A binder for this face of phosphoglycerate mutase has to solve two chemical problems at once. One part of the site is polar and largely basic: Arg7, His8, His10, Lys11, Arg54, His114, His138 and His140 gather around the pocket where this enzyme family handles phosphate groups. Beside it runs a greasy loop, Ile13, Met14, Pro15 and Phe16, which offers almost nothing to a charged partner. Acidic residues, among them Glu17, Glu27, Asp116 and Glu119, sit around the edges. A good binder must match each patch with suitable chemistry on one small, continuous surface.

Target, phosphoglycerate mutase from Pseudobdellovibrionaceae: MKCVLFRHAHKGIMPFEDPELSLQGFEQAARLMDEVTLSRLPIPTLLYVSPKRRTSQTLYPLSKMHHLNLQVCPELDQHSHSESLQEFRQRIQKWLDEVSATTDKNAVIFMCTHYDWIEEAMSLINCDRDLNTFEFSHWHPTQYVVFDIQDDLWKFVRKGTAK

Starting design, a 73-residue minibinder: MIRYSRREREHFREDARVVRTAPEEELRDALAEVIARLDKDDLANFADDPGEAPAYIGHMAGYVILLRRAARR

The two are predicted to dock like this:
Amino acid sequence: MKCVLFRHAHKGIMPFEDPELSLQGFEQAARLMDEVTLSRLPIPTLLYVSPKRRTSQTLYPLSKMHHLNLQVCPELDQHSHSESLQEFRQRIQKWLDEVSATTDKNAVIFMCTHYDWIEEAMSLINCDRDLNTFEFSHWHPTQYVVFDIQDDLWKFVRKGTAK
Amino acid sequence: MIRYSRREREHFREDARVVRTAPEEELRDALAEVIARLDKDDLANFADDPGEAPAYIGHMAGYVILLRRAARR
């Protein structure tokens, strides 16, 4: 099975409590359709997003293109003020374990989340590459990494962006 | 280069006006709230485009002031 991890597109300013994408961010989100059309991304079967509106907005064009529902997953939310760093990392690890336990060999999971979530995930994923390096430490809006998951091992395939 | 919509640009003009004219204490309180709400997504964006930080912080402070004034009615 395959998994793709996305940082959401460029965040705007409003509304204050849960900012939507900026104009640039909406343009980035639309360009993710090209990444699939040009075979840089696999065709998704499942779309997971955080409770923050900007993550839904990032994958919305793909949801319409492929007739898929956006599934809101609290596990993908950014670090909460009510969590210690250790609690945050444990939440992420639990989610990664659930993804690895997916039994459908044909699943292609897209997960859209946040910079801080991804930074912690890079040190937690059981990968055939060392993700805890400078190469994987600079995540731009819409940047993604494609993994091929076999027997709890996340094999690095490529990284890309909606540019 | 960050591109903003016409709607966003209209808000930016009002935010800037508010920041330029607000009493010092009101501005200081709004800036403190904005700083307390910054997250790693914000900081990563500022690292990628240093000009974004003054625009974001200034406009968010203006927006906070406007929301607080509206709530007092």
């Amino acid at each position: 099975m395959k998994c793709v991890l996305f940082r959401h597109a460029h965040k705007g300013i409003m509304p204050f409590e849960d900012p939507e994408l900026s104009l640039q961010g909406f343009e980035q989100a639309a360009r993710l359709m090209d990444e699939v059309t040009l075979s840089r991304l696999p065709i998704p079967t499942l779309l997971y997003v955080s409770p923050k509106r900007r993550t839904s907005q990032t994958l919305y064009p793909l949801s319409k293109m492929h007739h898929l529902n956006l599934q809101v997953c609290p596990e993908l939310d950014q670090h909460s003020h009510s969590e210690s760093l250790q609690e945050f990392r444990q939440r992420i690890q639990k989610w990664l374990d659930e993804v690895s336990a997916t039994t459908d060999k044909n699943a292609v999971i897209f997960m859209c989340t946040h910079y801080d979530w991804i930074e912690e995930a890079m040190s937690l994923i059981n990968c055939d590459r060392d993700l805890n390096t400078f190469e994987f430490s600079h995540w731009h809006p819409t940047q993604y990494v494609v993994f091929d998951i076999q027997d709890d091992l996340w094999k690095f395939v490529r990284k890309g962006t909606a540019k | 280069m960050i591109r903003y919509s016409r709607r966003e640009r209209e808000h930016f003009r009002e935010d800037a006006r508010v920041v330029r004219t607000a009493p010092e204490e009101e501005l200081r309180d709004a800036l403190a709230e904005v700083i307390a709400r910054l997250d790693k997504d914000d900081l990563a964006n500022f690292a990628d485009d240093p000009g974004e930080a003054p625009a974001y912080i200034g406009h968010m402070a203006g927006y906070v002031i406007l929301l607080r004034r509206a709530a007092r009615r």

The binder meets the site with an N-terminal loop and four helices. Structures and affinity changes alike are computed here; none has been measured. Each trial makes two swaps in the incumbent, the best design so far.

Trial 1 makes two swaps in helix 4, E52L and Y56R. In the incumbent, binder Glu52 hydrogen-bonds to target His10, and binder Tyr56 lies against target Ile13. The pair is expected to reduce affinity, so the incumbent stays. Neither new side chain is placed reliably. A likely reason is lost complementarity: leucine cannot hydrogen-bond to the histidine through its side chain, and arginine brings charge to a greasy contact.

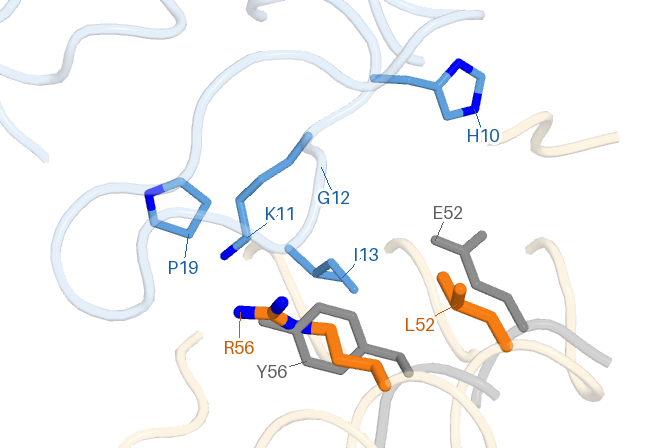
Close-up of E52L and Y56R, old side chains gray, new ones orange, and target residues, including His10 and Ile13, blue. In every panel, a dashed line is a polar contact in that particular model; the discussion ignores those that don't recur across predictions.

Trial 2 turns to helix 2 with E33R and R37K. Binder Glu33 and Arg37 both rest against target Phe16. This variant ranks far worse in the prediction, and the incumbent is kept. The model gives no dependable position for either new residue. Arg33 reverses a charge while Lys37 preserves one, so the charge reversal may matter more, but the trial cannot separate them.

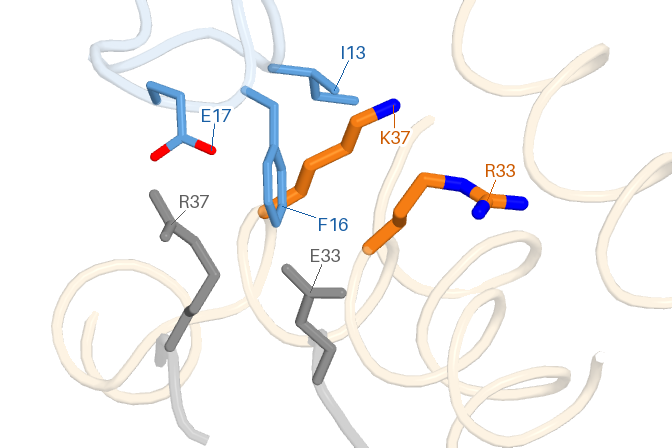
Close-up of E33R and R37K, laid onto the earlier design's pose, with target Ile13, Phe16 and Glu17.

Trial 3 combines E33K in helix 2 with D42N in helix 3. Binder Glu33 touches target Phe16, as before, and binder Asp42 forms a salt bridge with target Lys11. The modelled interaction gets much weaker, and neither swap is carried forward. The new side chains cannot be placed with confidence. Asparagine is neutral, so it cannot replace the salt bridge to Lys11, which probably contributes to the loss.

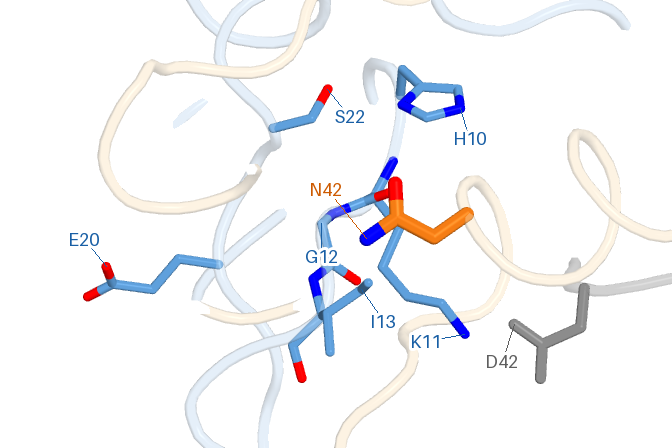
Close-up of D42N, laid onto the earlier design's pose, with target residues including Lys11, Ile13 and Glu20.

Trial 4 stays in helix 3 with K40D and D42E. Binder Lys40 lies along target Asp116 and pairs with target Glu119; binder Asp42 pairs with target Lys11. Together the swaps are expected to reduce affinity sharply, and the incumbent stands. Both new positions are uncertain in the model. Asp40 would put a negative charge beside two acidic target residues, a plausible source of repulsion. The effect of lengthening residue 42 while keeping its charge remains unresolved.

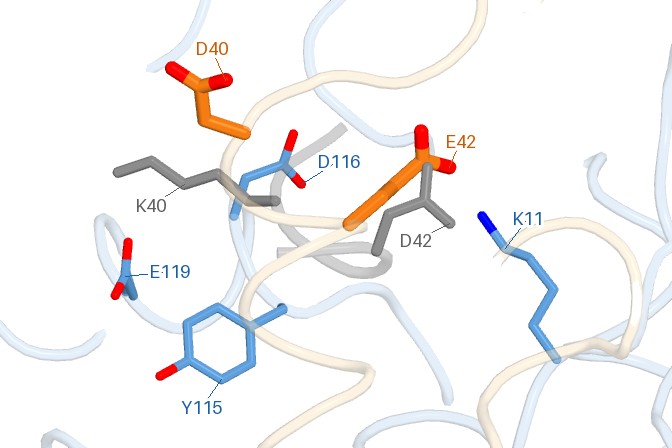
Close-up of K40D and D42E, laid onto the earlier design's pose, with target Lys11, Tyr115, Asp116 and Glu119.

Trial 5 tests D39N, in the loop before helix 3, and A44M, within that helix. Binder Asp39 forms a salt bridge with target Lys11 and a hydrogen bond to target Gln78, while the small binder Ala44 sits against target Tyr115. The variant ranks worse, so both original residues remain. Neither replacement has a trustworthy placement. Asn39 gives up the charge that pairs with lysine, and Met44 is much bulkier than alanine; either could be responsible.

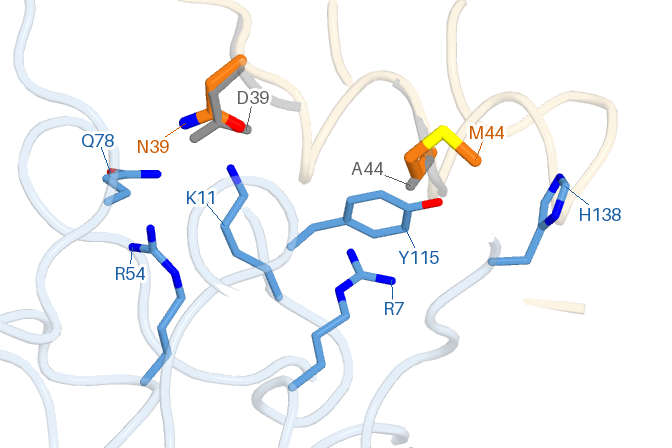
Close-up of D39N and A44M with target residues including Lys11, Gln78 and Tyr115.

Trial 6 pairs H11P in helix 1 with R37V in helix 2. Binder His11 contacts target Met14, and binder Arg37 contacts target Phe16. The prediction is a large loss of affinity, and the incumbent is unchanged. The model cannot settle either new side chain. Proline tends to disturb a helix, which may be part of the trouble, though the loss of arginine's long, charged side chain could also count.

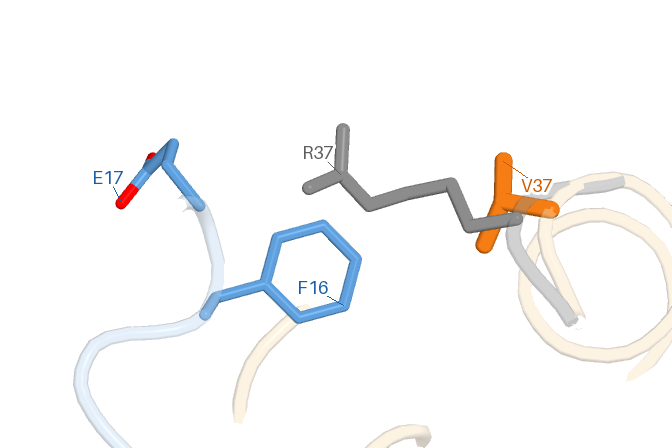
Close-up of R37V with target Phe16 and Glu17.

Trial 7 joins D15F in helix 1 to K40R in helix 3. Binder Asp15 has no steady contact with the target. Binder Lys40 rests on target Asp116 and holds a salt bridge with target Glu119. This variant ranks far better and becomes the new incumbent, carrying both swaps. Phe15 now lies against target Ile13, while Arg40 keeps the salt bridge and spreads its contacts over target Tyr115, Asp116 and Glu119. A greasy partner for Ile13 and a retained positive charge beside the acids both suit their surroundings, but the gain belongs to the pair. Elsewhere, binder Ile2 reaches target His10, and binder Tyr63's side chain hydrogen-bonds to the backbone of target Phe16.

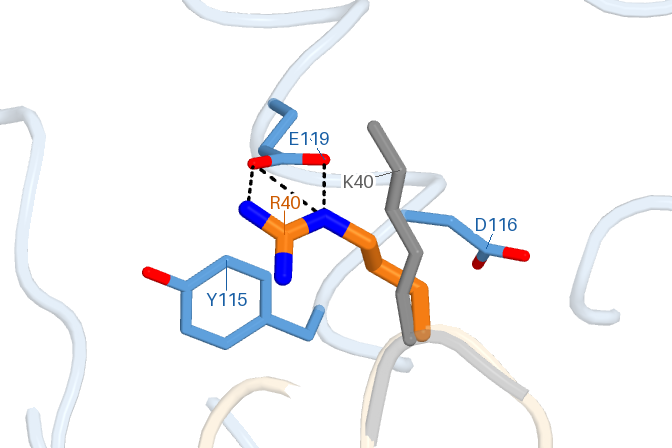
Close-up of K40R with target Tyr115, Asp116 and Glu119.

Trial 8 applies Y4R in the N-terminal loop and A44V in helix 3. Binder Tyr4 sits against target Ser22, and binder Ala44 against target Tyr115. The modelled interaction gets weaker, and the incumbent keeps Tyr4 and Ala44. Arg4 only grazes target Leu23, whereas Val44 still contacts Tyr115. Binder Arg3 loses its backbone hydrogen bonds to target Gln24, and binder Asp41 loses one to target Arg7. The weaker contact at residue 4 probably hurts, but a cost from valine's extra bulk cannot be excluded.

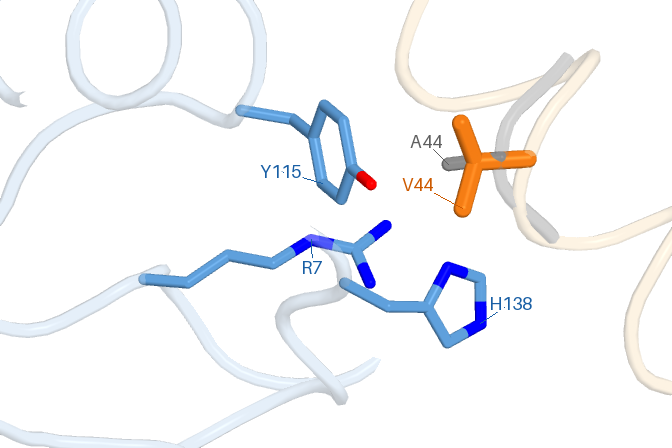
Close-up of A44V with target Arg7, Tyr115 and His138.

Trial 9 changes H59R in helix 4 and R73Q in the C-terminal loop. Neither binder His59 nor binder Arg73 makes a steady contact with the target. The pair is expected to enhance affinity, a plain gain, and it joins D15F and K40R in the new incumbent. Arg59 merely brushes target Ile13, and Gln73 remains free of the target. Other contacts appear: binder Ile2 against target Gln24, and side-chain hydrogen bonds from binder Glu8 and Asp41 to the backbones of target Leu23 and Tyr115, respectively. The swapped residues' own contacts do not explain the improvement.

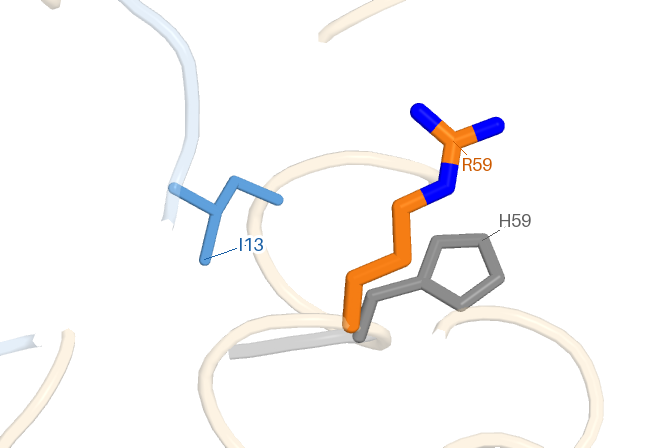
Close-up of H59R with target Ile13.

Trial 10 introduces R7E in helix 1 and N45D in helix 3. Binder Arg7 has no steady target contact, while binder Asn45 hydrogen-bonds to target Arg7. The variant ranks far worse, and the incumbent remains. Asp45 does form a salt bridge with target Arg7, and Glu7 still makes no steady contact. At the N-terminus, binder Ile2 loses its contacts with target His10 and Gln24, while binder Arg3 rearranges its bonding and moves against His10. The new salt bridge is evidently not enough, and the contacts leave the size of the loss unexplained.

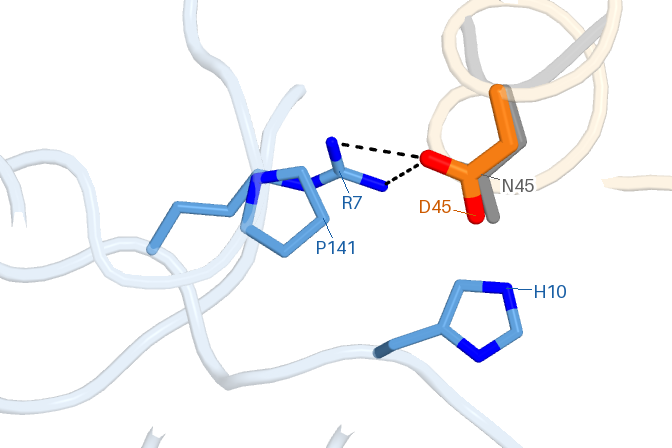
Close-up of N45D with target Arg7, His10 and Pro141.

Trial 11 brings together M1Y in the N-terminal loop and D41I in helix 3. Binder Met1 just grazes target Gln24. Binder Asp41 has a salt bridge and a backbone hydrogen bond to target Arg7, plus side-chain hydrogen bonds to target His8 and the backbone of target Tyr115. Predicted affinity drops steeply, so neither swap is kept. Both new side chains lack a reliable position. Isoleucine's side chain can supply neither the charge nor the hydrogen bonds of Asp41, the likelier weakness of the two.

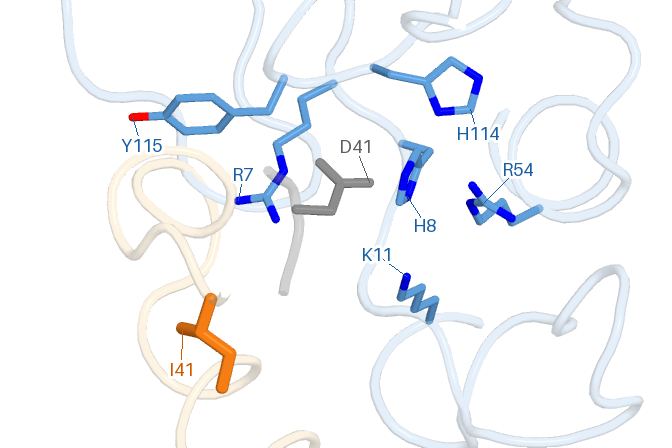
Close-up of D41I, laid onto the earlier design's pose, with target residues including Arg7, His8 and Tyr115.

Trial 12 returns to N45D, now with A16E in helix 1. Binder Ala16 has no steady target contact; binder Asn45 hydrogen-bonds to target Arg7. The predicted affinity is essentially unchanged, and the incumbent is retained. Glu16 stays clear of the target, and Asp45 again pairs with target Arg7. Binder Asp39 also gains a salt bridge with target Arg54. Asp45 therefore looks tolerable in this setting, which casts more suspicion on R7E in Trial 10, although A16E could be masking a cost.

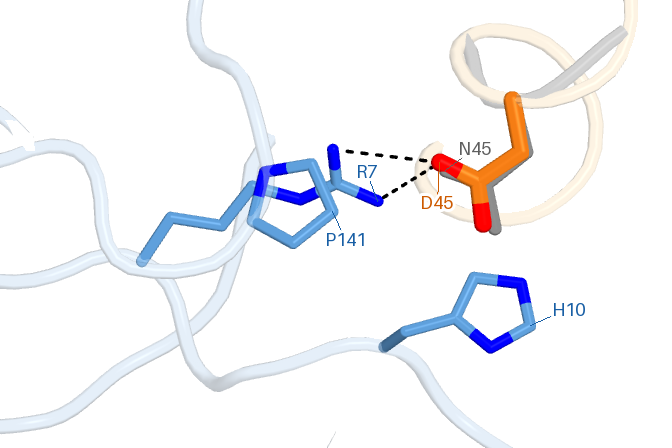
Close-up of N45D with target Arg7, His10 and Pro141.

Trial 13 combines R3N in the N-terminal loop with R37L in helix 2. Binder Arg3 bonds to target Gln24 through its backbone and forms a salt bridge with target Glu27. Binder Arg37 lies against target Phe16 and pairs with target Glu17. The variant is expected to reduce affinity greatly, leaving the incumbent in place. Neither replacement settles into a clear position. Both swaps remove a positive charge that faces an acidic target residue, a reasonable explanation for the loss, though its division between them is unknown.

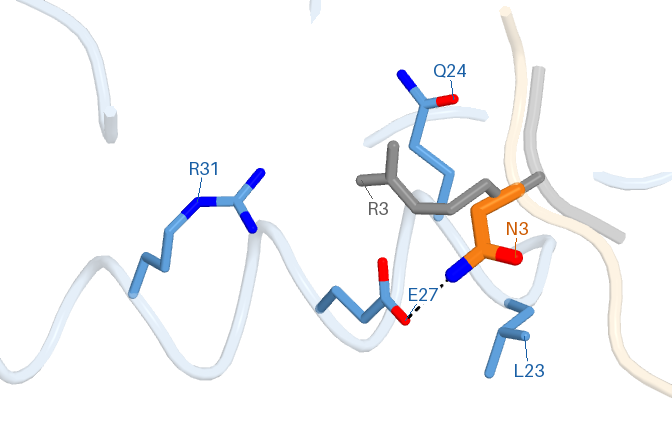
Close-up of R3N with target Leu23, Gln24, Glu27 and Arg31.

Trial 14 sets E8P in helix 1 beside D39E in the loop before helix 3. Binder Glu8's side chain hydrogen-bonds to the backbone of target Leu23; binder Asp39 pairs with target Lys11 and hydrogen-bonds to target Gln78. This variant ranks far worse and is set aside. Glu39 keeps the bridge to Lys11 and adds one to target Arg54, but no longer bonds to Gln78. Pro8 has no steady contact, and nearby Ile2 and Arg3 lose contacts too. Proline's inability to replace glutamate's side-chain hydrogen bond is a probable contributor.

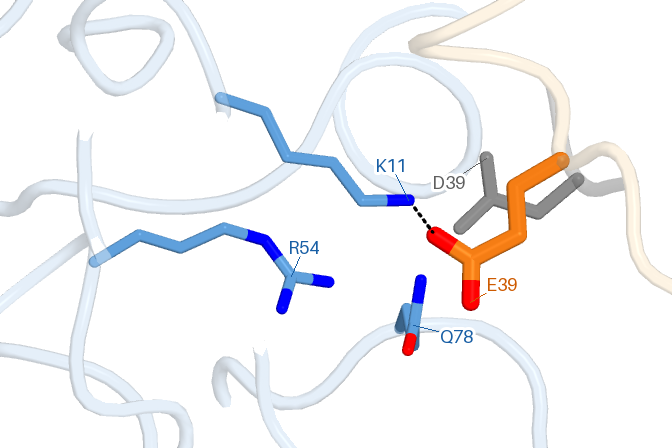
Close-up of D39E with target Lys11, Arg54 and Gln78.

Trial 15 alters D39F and R40M, neighbors at the start of helix 3. Binder Asp39 serves target Lys11 and Gln78, while binder Arg40 contacts target Tyr115 and Asp116 and forms a salt bridge with target Glu119. The modelled interaction becomes far weaker, and the incumbent holds. The model is unsure of both new side chains. Each swap trades a charge that has an opposite partner for an uncharged side chain, which probably costs salt bridges on both sides.

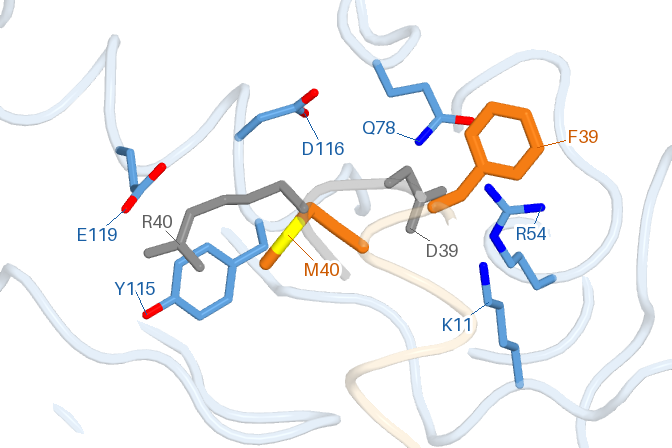
Close-up of D39F and R40M, laid onto the earlier design's pose, with target residues including Lys11, Gln78 and Glu119.

Trial 16 tries Y4A in the N-terminal loop and N45Y in helix 3. Binder Tyr4 rests against target Ser22, and binder Asn45 hydrogen-bonds to target Arg7. A large loss of affinity is predicted, so the incumbent persists. Neither new residue is located confidently. Ala4 is too small to replace the tyrosine's contact surface, and Tyr45 is much bulkier than asparagine; both changes may contribute.

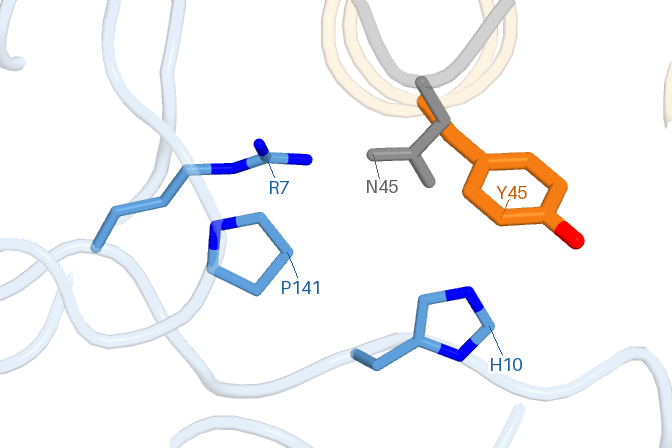
Close-up of N45Y with target Arg7, His10 and Pro141.

Trial 17 places S5P in the N-terminal loop and A44D in helix 3. Binder Ser5 lightly touches target Leu23, and binder Ala44 sits against target Tyr115. The pair ranks far worse, and neither swap is adopted. Once more, the new positions are unclear. Asp44 puts a charge where a small, nonpolar residue met an aromatic ring, a possible cause, but proline's rigidity in the loop may matter as well.

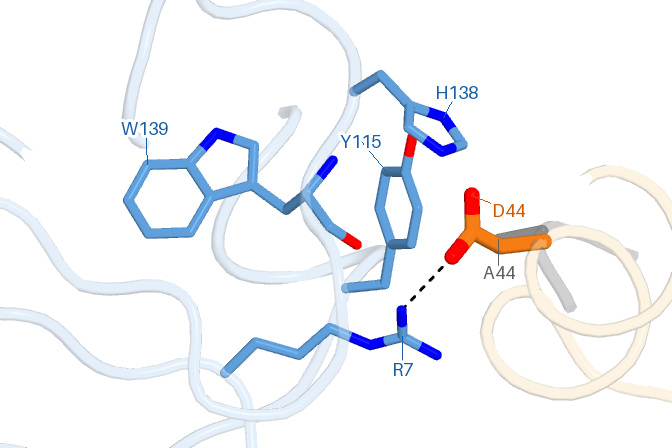
Close-up of A44D with target residues including Arg7, Tyr115 and His138.

The overall best is the incumbent from Trial 9, with D15F, K40R, H59R and R73Q: MIRYSRREREHFREFARVVRTAPEEELRDALAEVIARLDRDDLANFADDPGEAPAYIGRMAGYVILLRRAARQ

It ranks far better than the starting design, and its interface is modelled with confidence. Binder Phe15 now rests against target Met14, so its exact partner on the greasy loop shifts between models.

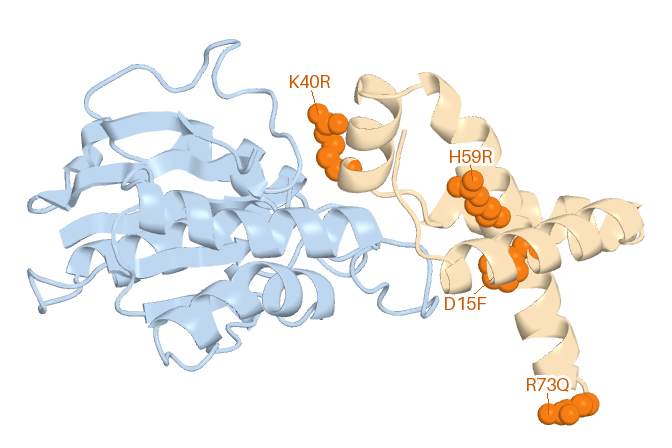
The whole final complex, target pale blue and binder pale orange, with the side chains that differ from the start shown as orange spheres.

What this target wants, according to the predictions, is charge matched patch by patch. Toward the basic pocket, the binder's helix 3 and the loop before it do best with acids: Asp39 and Asp42 for Lys11, and Asp41 for Arg7. Every replacement tried at these positions ranks worse, including the acidic Glu at 39 and 42, so length may matter as well as charge; each was tested alongside another swap. Position 45 is more forgiving, with Asn or Asp acceptable in some settings.

Toward the target's acidic residues, the predictions favor arginine: Arg3 for Glu27, Arg37 for Glu17, and Arg40 for Asp116 and Glu119. Position 40 gives the most consistent picture, since Asp and Met appear in weaker variants and Arg in a much stronger one, again always with a partner swap.

Against Ile13 to Phe16, the favored surface is largely greasy and aromatic: Phe12, Phe15, Tyr56, Met60, Tyr63 and Val64. Only 15 and 56 are tested, each within a pair. Ala44, facing Tyr115, seems best kept small and uncharged, as Met, Val and Asp all occur in weaker variants. Tyr4 is likewise preferred to Arg or Ala.

The things to avoid are reversed or missing charges beside charged partners, added bulk at 44, and proline at 5, 8 or 11, though none of these costs is isolated. Finally, the gain from H59R and R73Q is a reminder that direct contacts do not account for every predicted improvement.